Side-chain changes in a nanobody against an Oceanithermus DUF559 protein

A tryptophan on a helix is the landmark of this site on the DUF559 domain-containing protein from Oceanithermus. The site also takes in a strand and a helical tyrosine. Nothing here is measured: the structures are predictions, and every binding outcome is inferred from them.

Target: MPVPYRKDLVTLARKLRKNPTEPEKKLWFACLRRLKQLKGVKVYRQRPMLDYIVDFELRDAKIVVEIDGDSHYLEEASRTKDAQRDAALAEYGYKVVRFTNEQVMKEAEWVCEVIYRLITERLSV

Starting nanobody: QVQLQESGGGLVQAGGSLRLSCAASGRTSSIYAMGWFRQAPGKEREFVAAILLFIGVTKYVDSVKGRFTISRDNSKNTVYLEMNSLKPEDTAVYYCGAKVTASLLVDDDSYYDYWGQGTQVTVSS

The predicted pose of the binder on its target:
């Protein structure tokens, strides 16, 4: 079943897709754009899912990748919203993985290794 | 609860090798990652290496890359730190930590929930 989404998010998603942050560009060009060729995994940027726009959806592996700003983990309201979002996506079989801007900008190889290993784990029988 | 026991420390000449072990017991299925930290006299405890148990991805502080290897044996609930080309500045008490929180933040001691008692590593010049 496709994941439903609010249709009014489409315009904002297009705007976000045209205006990526530096960490989003880094992660896209460092590893994500080649996943279709290397792993047969389609990657969608700034994808409406339920009431949210996710940074990256790895549809075939049912992985959502989020890049959170440096202050994200300092805010208790953000942790509660993350838990609600993760639970809603988990009902559709999706796993959410989160990286900080610093991890993406300074440790992109490690971030890519985590993502590639998660894909292998979720697509194996 | 999770209990951790380090072993394998000792005295070794510079250029030598040691292998540390950390055996986990208790509710080991709840562990997401295990890590090694070290504390030299008068200094704060610092990150050395970590491993994500479910996917085997590793992370190292730059000063030990190429010299230290973290590995796991899931059948024995044990992680290892293989230390080669040891230097006097590696002298410290080495601690094993375990985290049960499902996050990918592994390189600071505040992310870890359980700790061993530590094992002394002394590297003579």
């Amino acid at each position: 079943m496709p994941v439903p989404y609010r249709k009014d998010l489409v315009t904002l998603a297009r705007k976000l897709r045209k205006n990526p942050t530096e960490p989003e560009k880094k992660l896209w060009f460092a590893c994500l754009r080649r996943l279709k060729q290397l792993k047969g995994v389609k990657v969608y940027r700034q994808r409406p899912m339920l009431d949210y726009i996710v940074d990256f959806e790895l549809r075939d592996a049912k992985i959502v990748v989020e890049i959170d700003g440096d202050s994200h983990y300092l805010e208790e309201a953000s942790r509660t919203k993350d838990a609600q979002r993760d639970a809603a996506l988990a009902e559709y079989g999706y796993k959410v993985v989160r990286f900080t801007n610093e991890q993406v900008m300074k440790e992109a190889e490690w971030v890519c290794e985590v993502i590639y290993r998660l894909i292998t784990e979720r697509l194996s029988v | 609860q999770v209990q951790l026991q380090e072993s394998g420390g000792g005295l070794v000449q510079a250029g030598g090798s040691l292998r540390l072990s950390c055996a986990a017991s208790g509710r080991t299925s709840s562990i997401y990652a295990m890590g090694w930290f070290r504390q030299a006299p008068g200094k704060e405890r610092e990150f050395v290496a970590a491993i994500l148990l479910f996917i085997g991805v590793t992370k190292y502080v730059d000063s030990v890359k190429g010299r230290f290897t973290i590995s796991r044996d899931n059948s024995k609930n044990t992680v290892y730190l293989e230390m080669n080309s040891l230097k006097p500045e590696d002298t410290a008490v080495y601690y094993c930590g375990a985290k049960v929180t499902a996050s990918l933040l592994v390189d600071d001691d505040s992310y870890y929930d359980y700790w061993g008692q530590g094992t002394q590593v002394t590297v003579s010049s």

Numbering runs sequentially along each chain and follows no antibody scheme. At the start, the binder's CDR2 residues L52, F54, I55 and V57 cover target W110, E113, V114, R117 and L118, while binder K59 forms a salt bridge with target E107. In CDR3, L104 meets target F99 and V114, and L105 meets target Y73. Each design is compared with its parent, the best design so far.

1. K99L with S110D is predicted to be strongly beneficial and becomes the parent. Binder position 99 has no stable target contact before or after, and the new D110 only grazes target Y73 and L74. Elsewhere, binder A102 gains a backbone hydrogen bond with target R98, S103 reaches target Y73, and target V114 trades binder L104 for L52. CDR3 may be settling differently, though neither change can be credited alone.

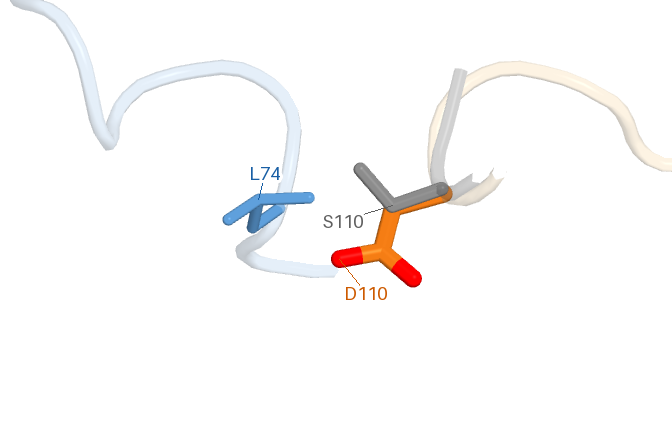
S110D near target L74, with the old binder laid onto the new pose (old side chain gray, new orange, target residues blue). Here and below, any dashes link polar atoms that lie close in one sampled model; a bond that most other predictions lack is treated as absent in the text.

2. A102S is predicted to bind more tightly and is carried forward. Serine keeps alanine's backbone bond to target R98 and adds hydrogen bonds to target D86 and R98. A small hydroxyl seems well suited to this charged spot.

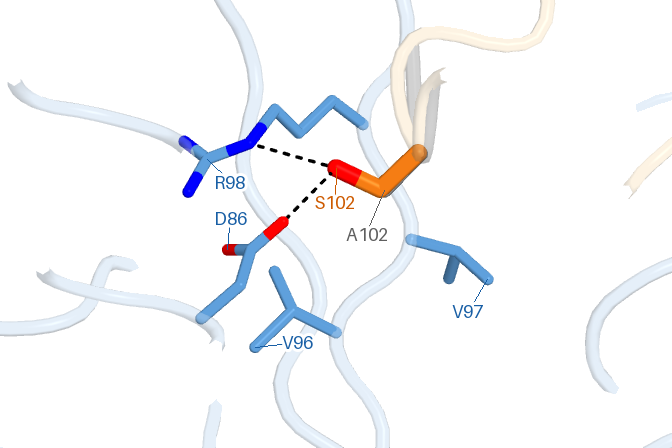
A102S beside target D86, V96, V97 and R98.

3. F54N with Y111I is computed to be highly unfavorable, so the parent stays. Binder F54 rests against target K95 and L118, whereas asparagine only skims L118 and E121. Isoleucine loses the contact that binder Y111 makes with target Y73. Removing both rings probably sacrifices buried surface, and binder S102 also loses its bond to target D86.

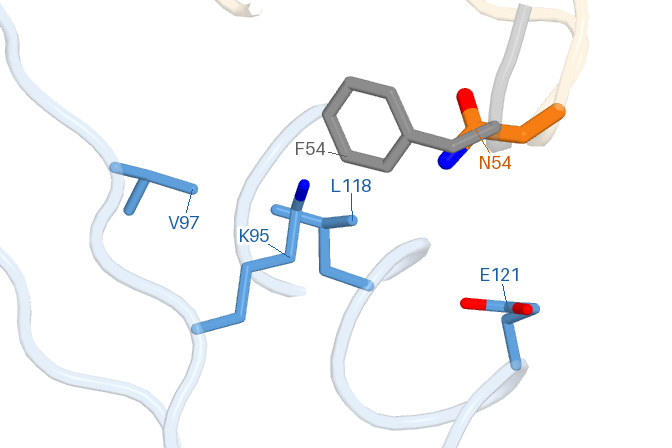
F54N among target K95, V97, L118 and E121.

4. Together, S102W, L104Y and Y111R are predicted to be severely deleterious and are dropped. In the parent, binder S102 and L104 pair with the backbone of target R98, and L104 lies against target V97 and F99. The variant cannot be placed reliably, so crowding by the larger rings is only a guess.

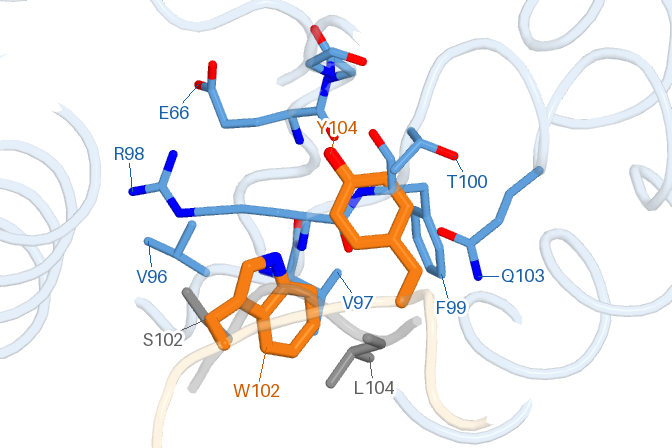
L104Y and S102W laid onto the earlier design's pose, near target V96, V97, R98 and F99.

5. Much weaker binding is predicted for Y32V, V57T and S103T, and the parent stands. The complex is too uncertain to read new contacts from. Threonine would put a hydroxyl where binder V57 nestles among target W110, E113, V114 and R117, which could be costly, but the other changes may matter as much.

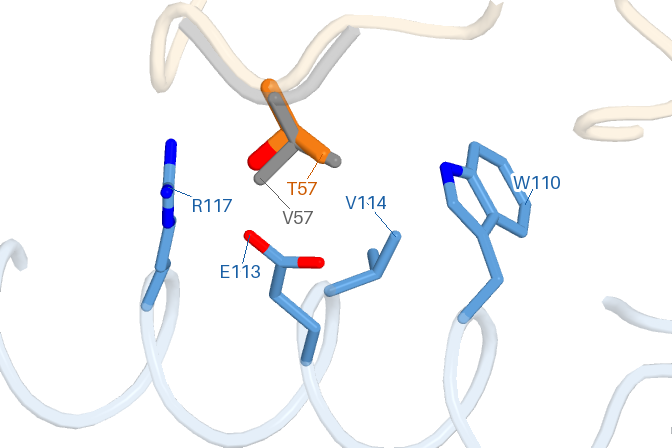
V57T among target W110, E113, V114 and R117.

6. Y32K alone is predicted to be strongly deleterious and is discarded. This CDR1 tyrosine merely brushes target K95 and V96. Lysine finds no lasting partner, and binder F54 loses contact with K95. Repulsion between the lysines could explain why such a peripheral position costs so much.

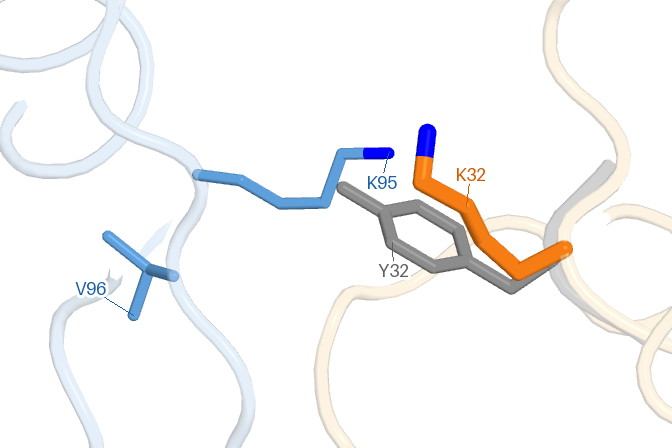
Y32K near target K95 and V96.

7. S102T is predicted to bind more weakly, so serine stays. Threonine keeps the hydrogen bonds to target D86 and R98 and even adds contact with target V96. The contacts do not explain the loss.

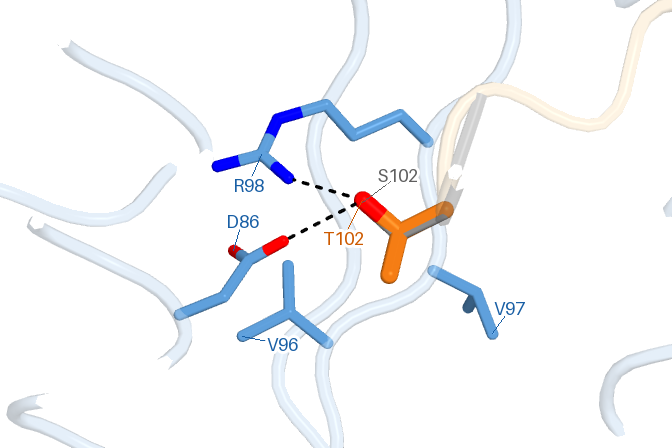
S102T beside target D86, V96, V97 and R98.

8. Combining F54Y, T101I and D110N is computed to be very unfavorable, and none is kept. In the parent, F54 meets target K95 and L118, T101 meets target Y73, and D110 lies at the fringe. With no dependable model of the new complex, the cause remains open.

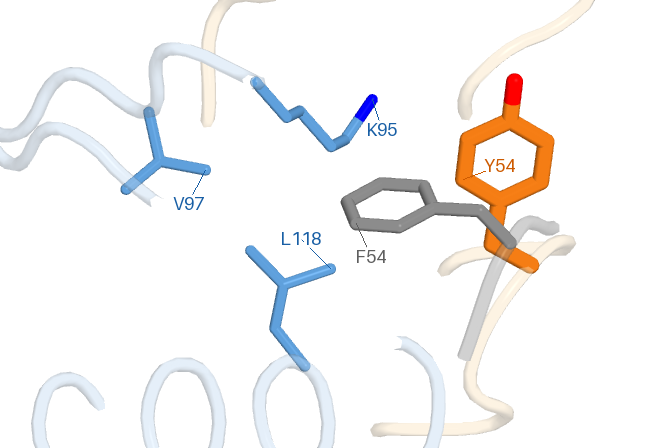
F54Y near target K95, V97 and L118.

9. Y32Q, T101S and L105K are jointly predicted to be beneficial, giving a new parent. Binder Q32 hydrogen-bonds to target K95, consistent with a neutral amide suiting that neighbor better than lysine does. S101 preserves the contact with target Y73. K105 lies along target T100 and Q103, where the parent's leucine reaches only Q103. Any of these changes could supply the gain.

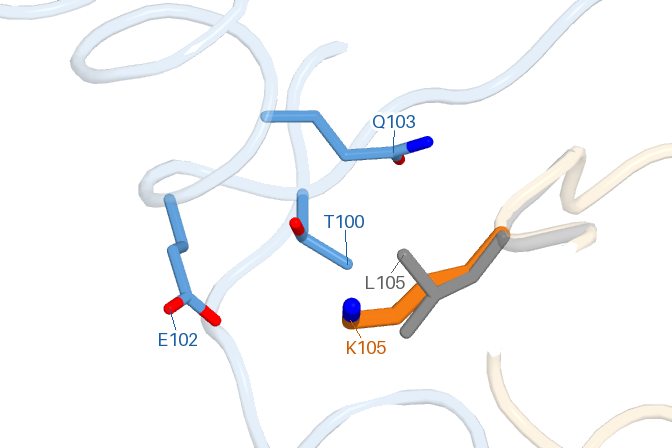
L105K beside target T100, E102 and Q103.

10. For S101F with Y111M, the prediction is weaker binding, and the parent holds. Methionine still meets target Y73, but phenylalanine gives up serine's contact there and only grazes target R79, perhaps because the ring is too large. A new salt bridge from binder D113 to R79 apparently does not compensate.

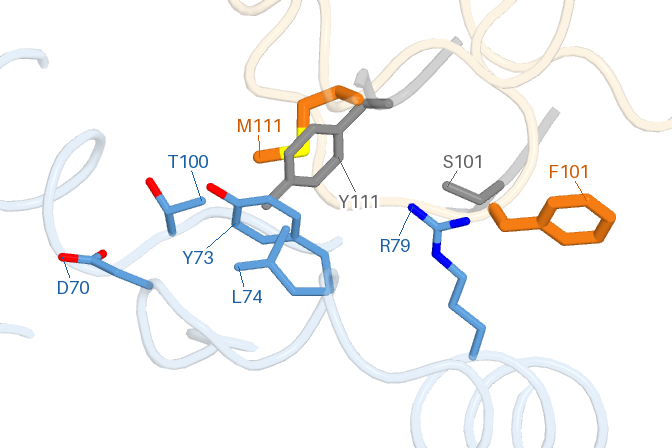
Y111M and S101F around target Y73, L74 and R79.

11. The set I55V, D110N and Y111D is predicted to be deleterious and is left behind. The shorter valine keeps target R117 and L118 but loses V114 and E121. Binder positions 110 and 111 let go of target L74 and Y73, and binder S102 loses its hydrogen bonds. Both loops suffer, so no single change can take the blame.

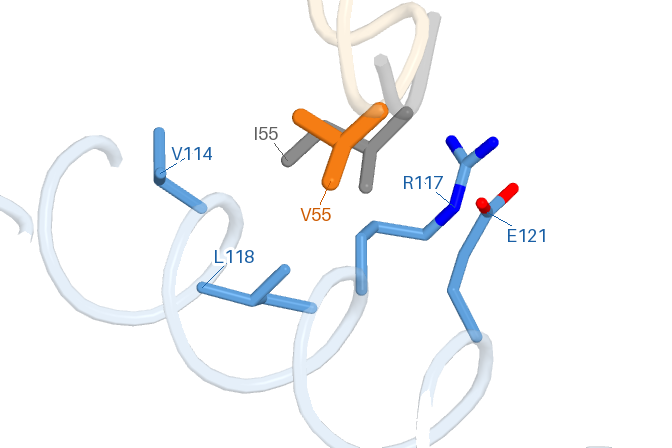
I55V against target V114, R117, L118 and E121.

12. T58S with D110E is predicted to be neutral, leaving the parent in place. Binder position 58 bonds to target W110 through its backbone, which serine can do too. Glutamate keeps both aspartate's charge and its contact with target L74.

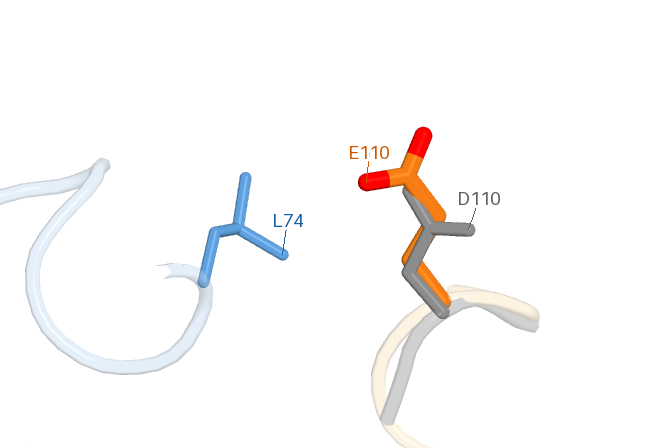
D110E beside target L74.

13. S102R is computed to be unfavorable and is not kept. The hydrogen bonds to target D86 and R98 vanish, including the backbone pairing, and the arginine ends up against the like-charged target R79. It is probably too long for the space serine occupies.

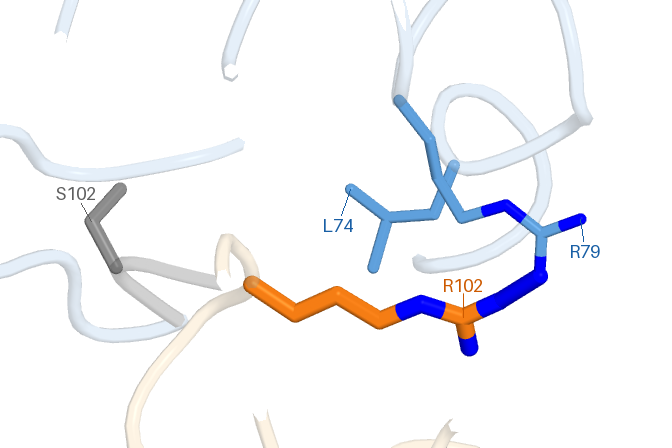
S102R near target L74 and R79, with the old binder laid onto the new pose.

14. With I55Y, the nanobody is predicted to bind more weakly, so isoleucine remains. It spans target V114, R117, L118 and E121, with a backbone hydrogen bond to R117. Tyrosine retains only L118, and the neighboring binder F54 comes off target K95 and L118. The ring seems to fit this helix face less well than a branched aliphatic chain.

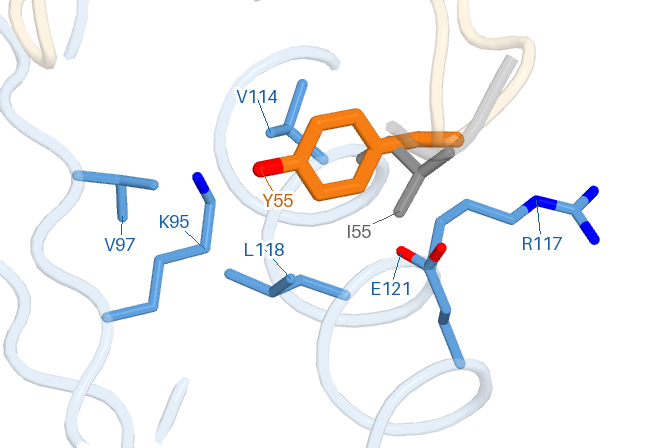
I55Y against target V114, R117, L118 and E121.

15. A deleterious effect is predicted for F54Q, V106A and Y111L, which are set aside. Glutamine shifts from target K95 and L118 to E121, alanine loses valine's contact with target W110, and leucine still reaches target Y73. Thinner hydrophobic cover on the helix is a plausible cause.

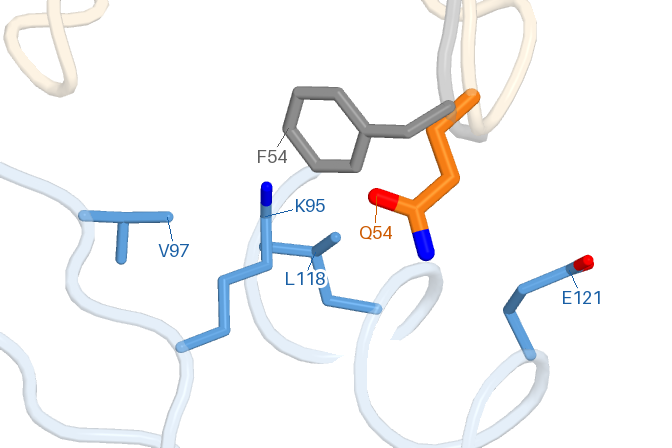
F54Q among target K95, V97, L118 and E121.

16. S101N is computed to be unfavorable, and the parent is retained. Serine sits against target Y73, while asparagine only brushes Y73 and R79. Binder S102 also loses its packing against target R98, although binder Y111 gains a hydrogen bond to the backbone of target D70. A smaller residue may let the loop sit closer.

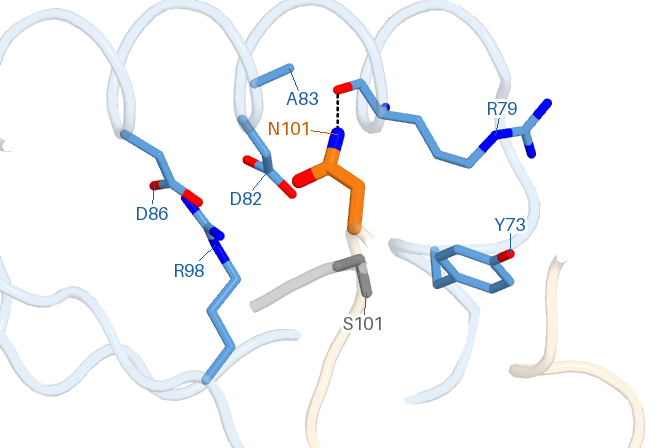
S101N near target Y73, R79 and R98.

17. L99K with S102G is predicted to bind more weakly and is not adopted. The restored lysine lightly touches target Y73, glycine loses serine's bonds to target D86 and R98, and binder Q32 loses its bond to target K95. The missing hydroxyl and added flexibility are likely contributors, but the lysine's share cannot be separated.

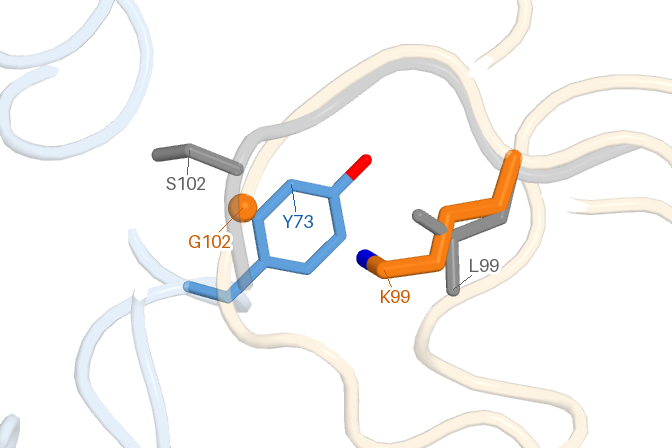
S102G and L99K near target Y73, with the old binder laid onto the new pose.

The best overall is design 9, which carries Y32Q, K99L, T101S, A102S, L105K and S110D. It is predicted to bind much more tightly than the start, and its interface is modelled with confidence.

Final nanobody: QVQLQESGGGLVQAGGSLRLSCAASGRTSSIQAMGWFRQAPGKEREFVAAILLFIGVTKYVDSVKGRFTISRDNSKNTVYLEMNSLKPEDTAVYYCGALVSSSLKVDDDDYYDYWGQGTQVTVSS

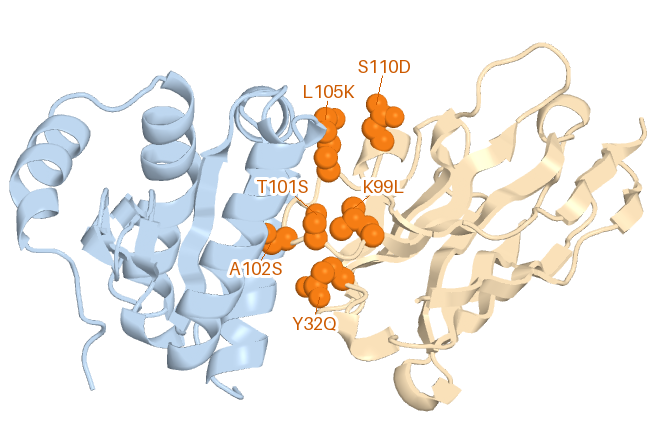
The final complex, with the target pale blue, the binder pale orange and side chains that differ from the start as orange spheres.

On the target helix from W110 to E121, the predictions favor hydrophobic cover from binder L52, F54, I55, V57 and V106, with K59 pairing with target E107 at the edge. Along the target strand, they favor backbone pairing from binder positions 102 and 104. Serine at 102, bonded to target D86 and R98, is the best-supported single choice. Around target Y73, the preferred arrangement is a small residue at binder 101 and tyrosine at 111, though the latter is only ever changed in combination. Binder L99 and D110 are supported as a pair, and Q32, S101 and K105 as a group.

The predictions argue against lysine at binder 32 near target K95, tyrosine at 55, and anything larger than serine at 102. More tentatively, they also disfavor polar replacements for binder F54 and V57.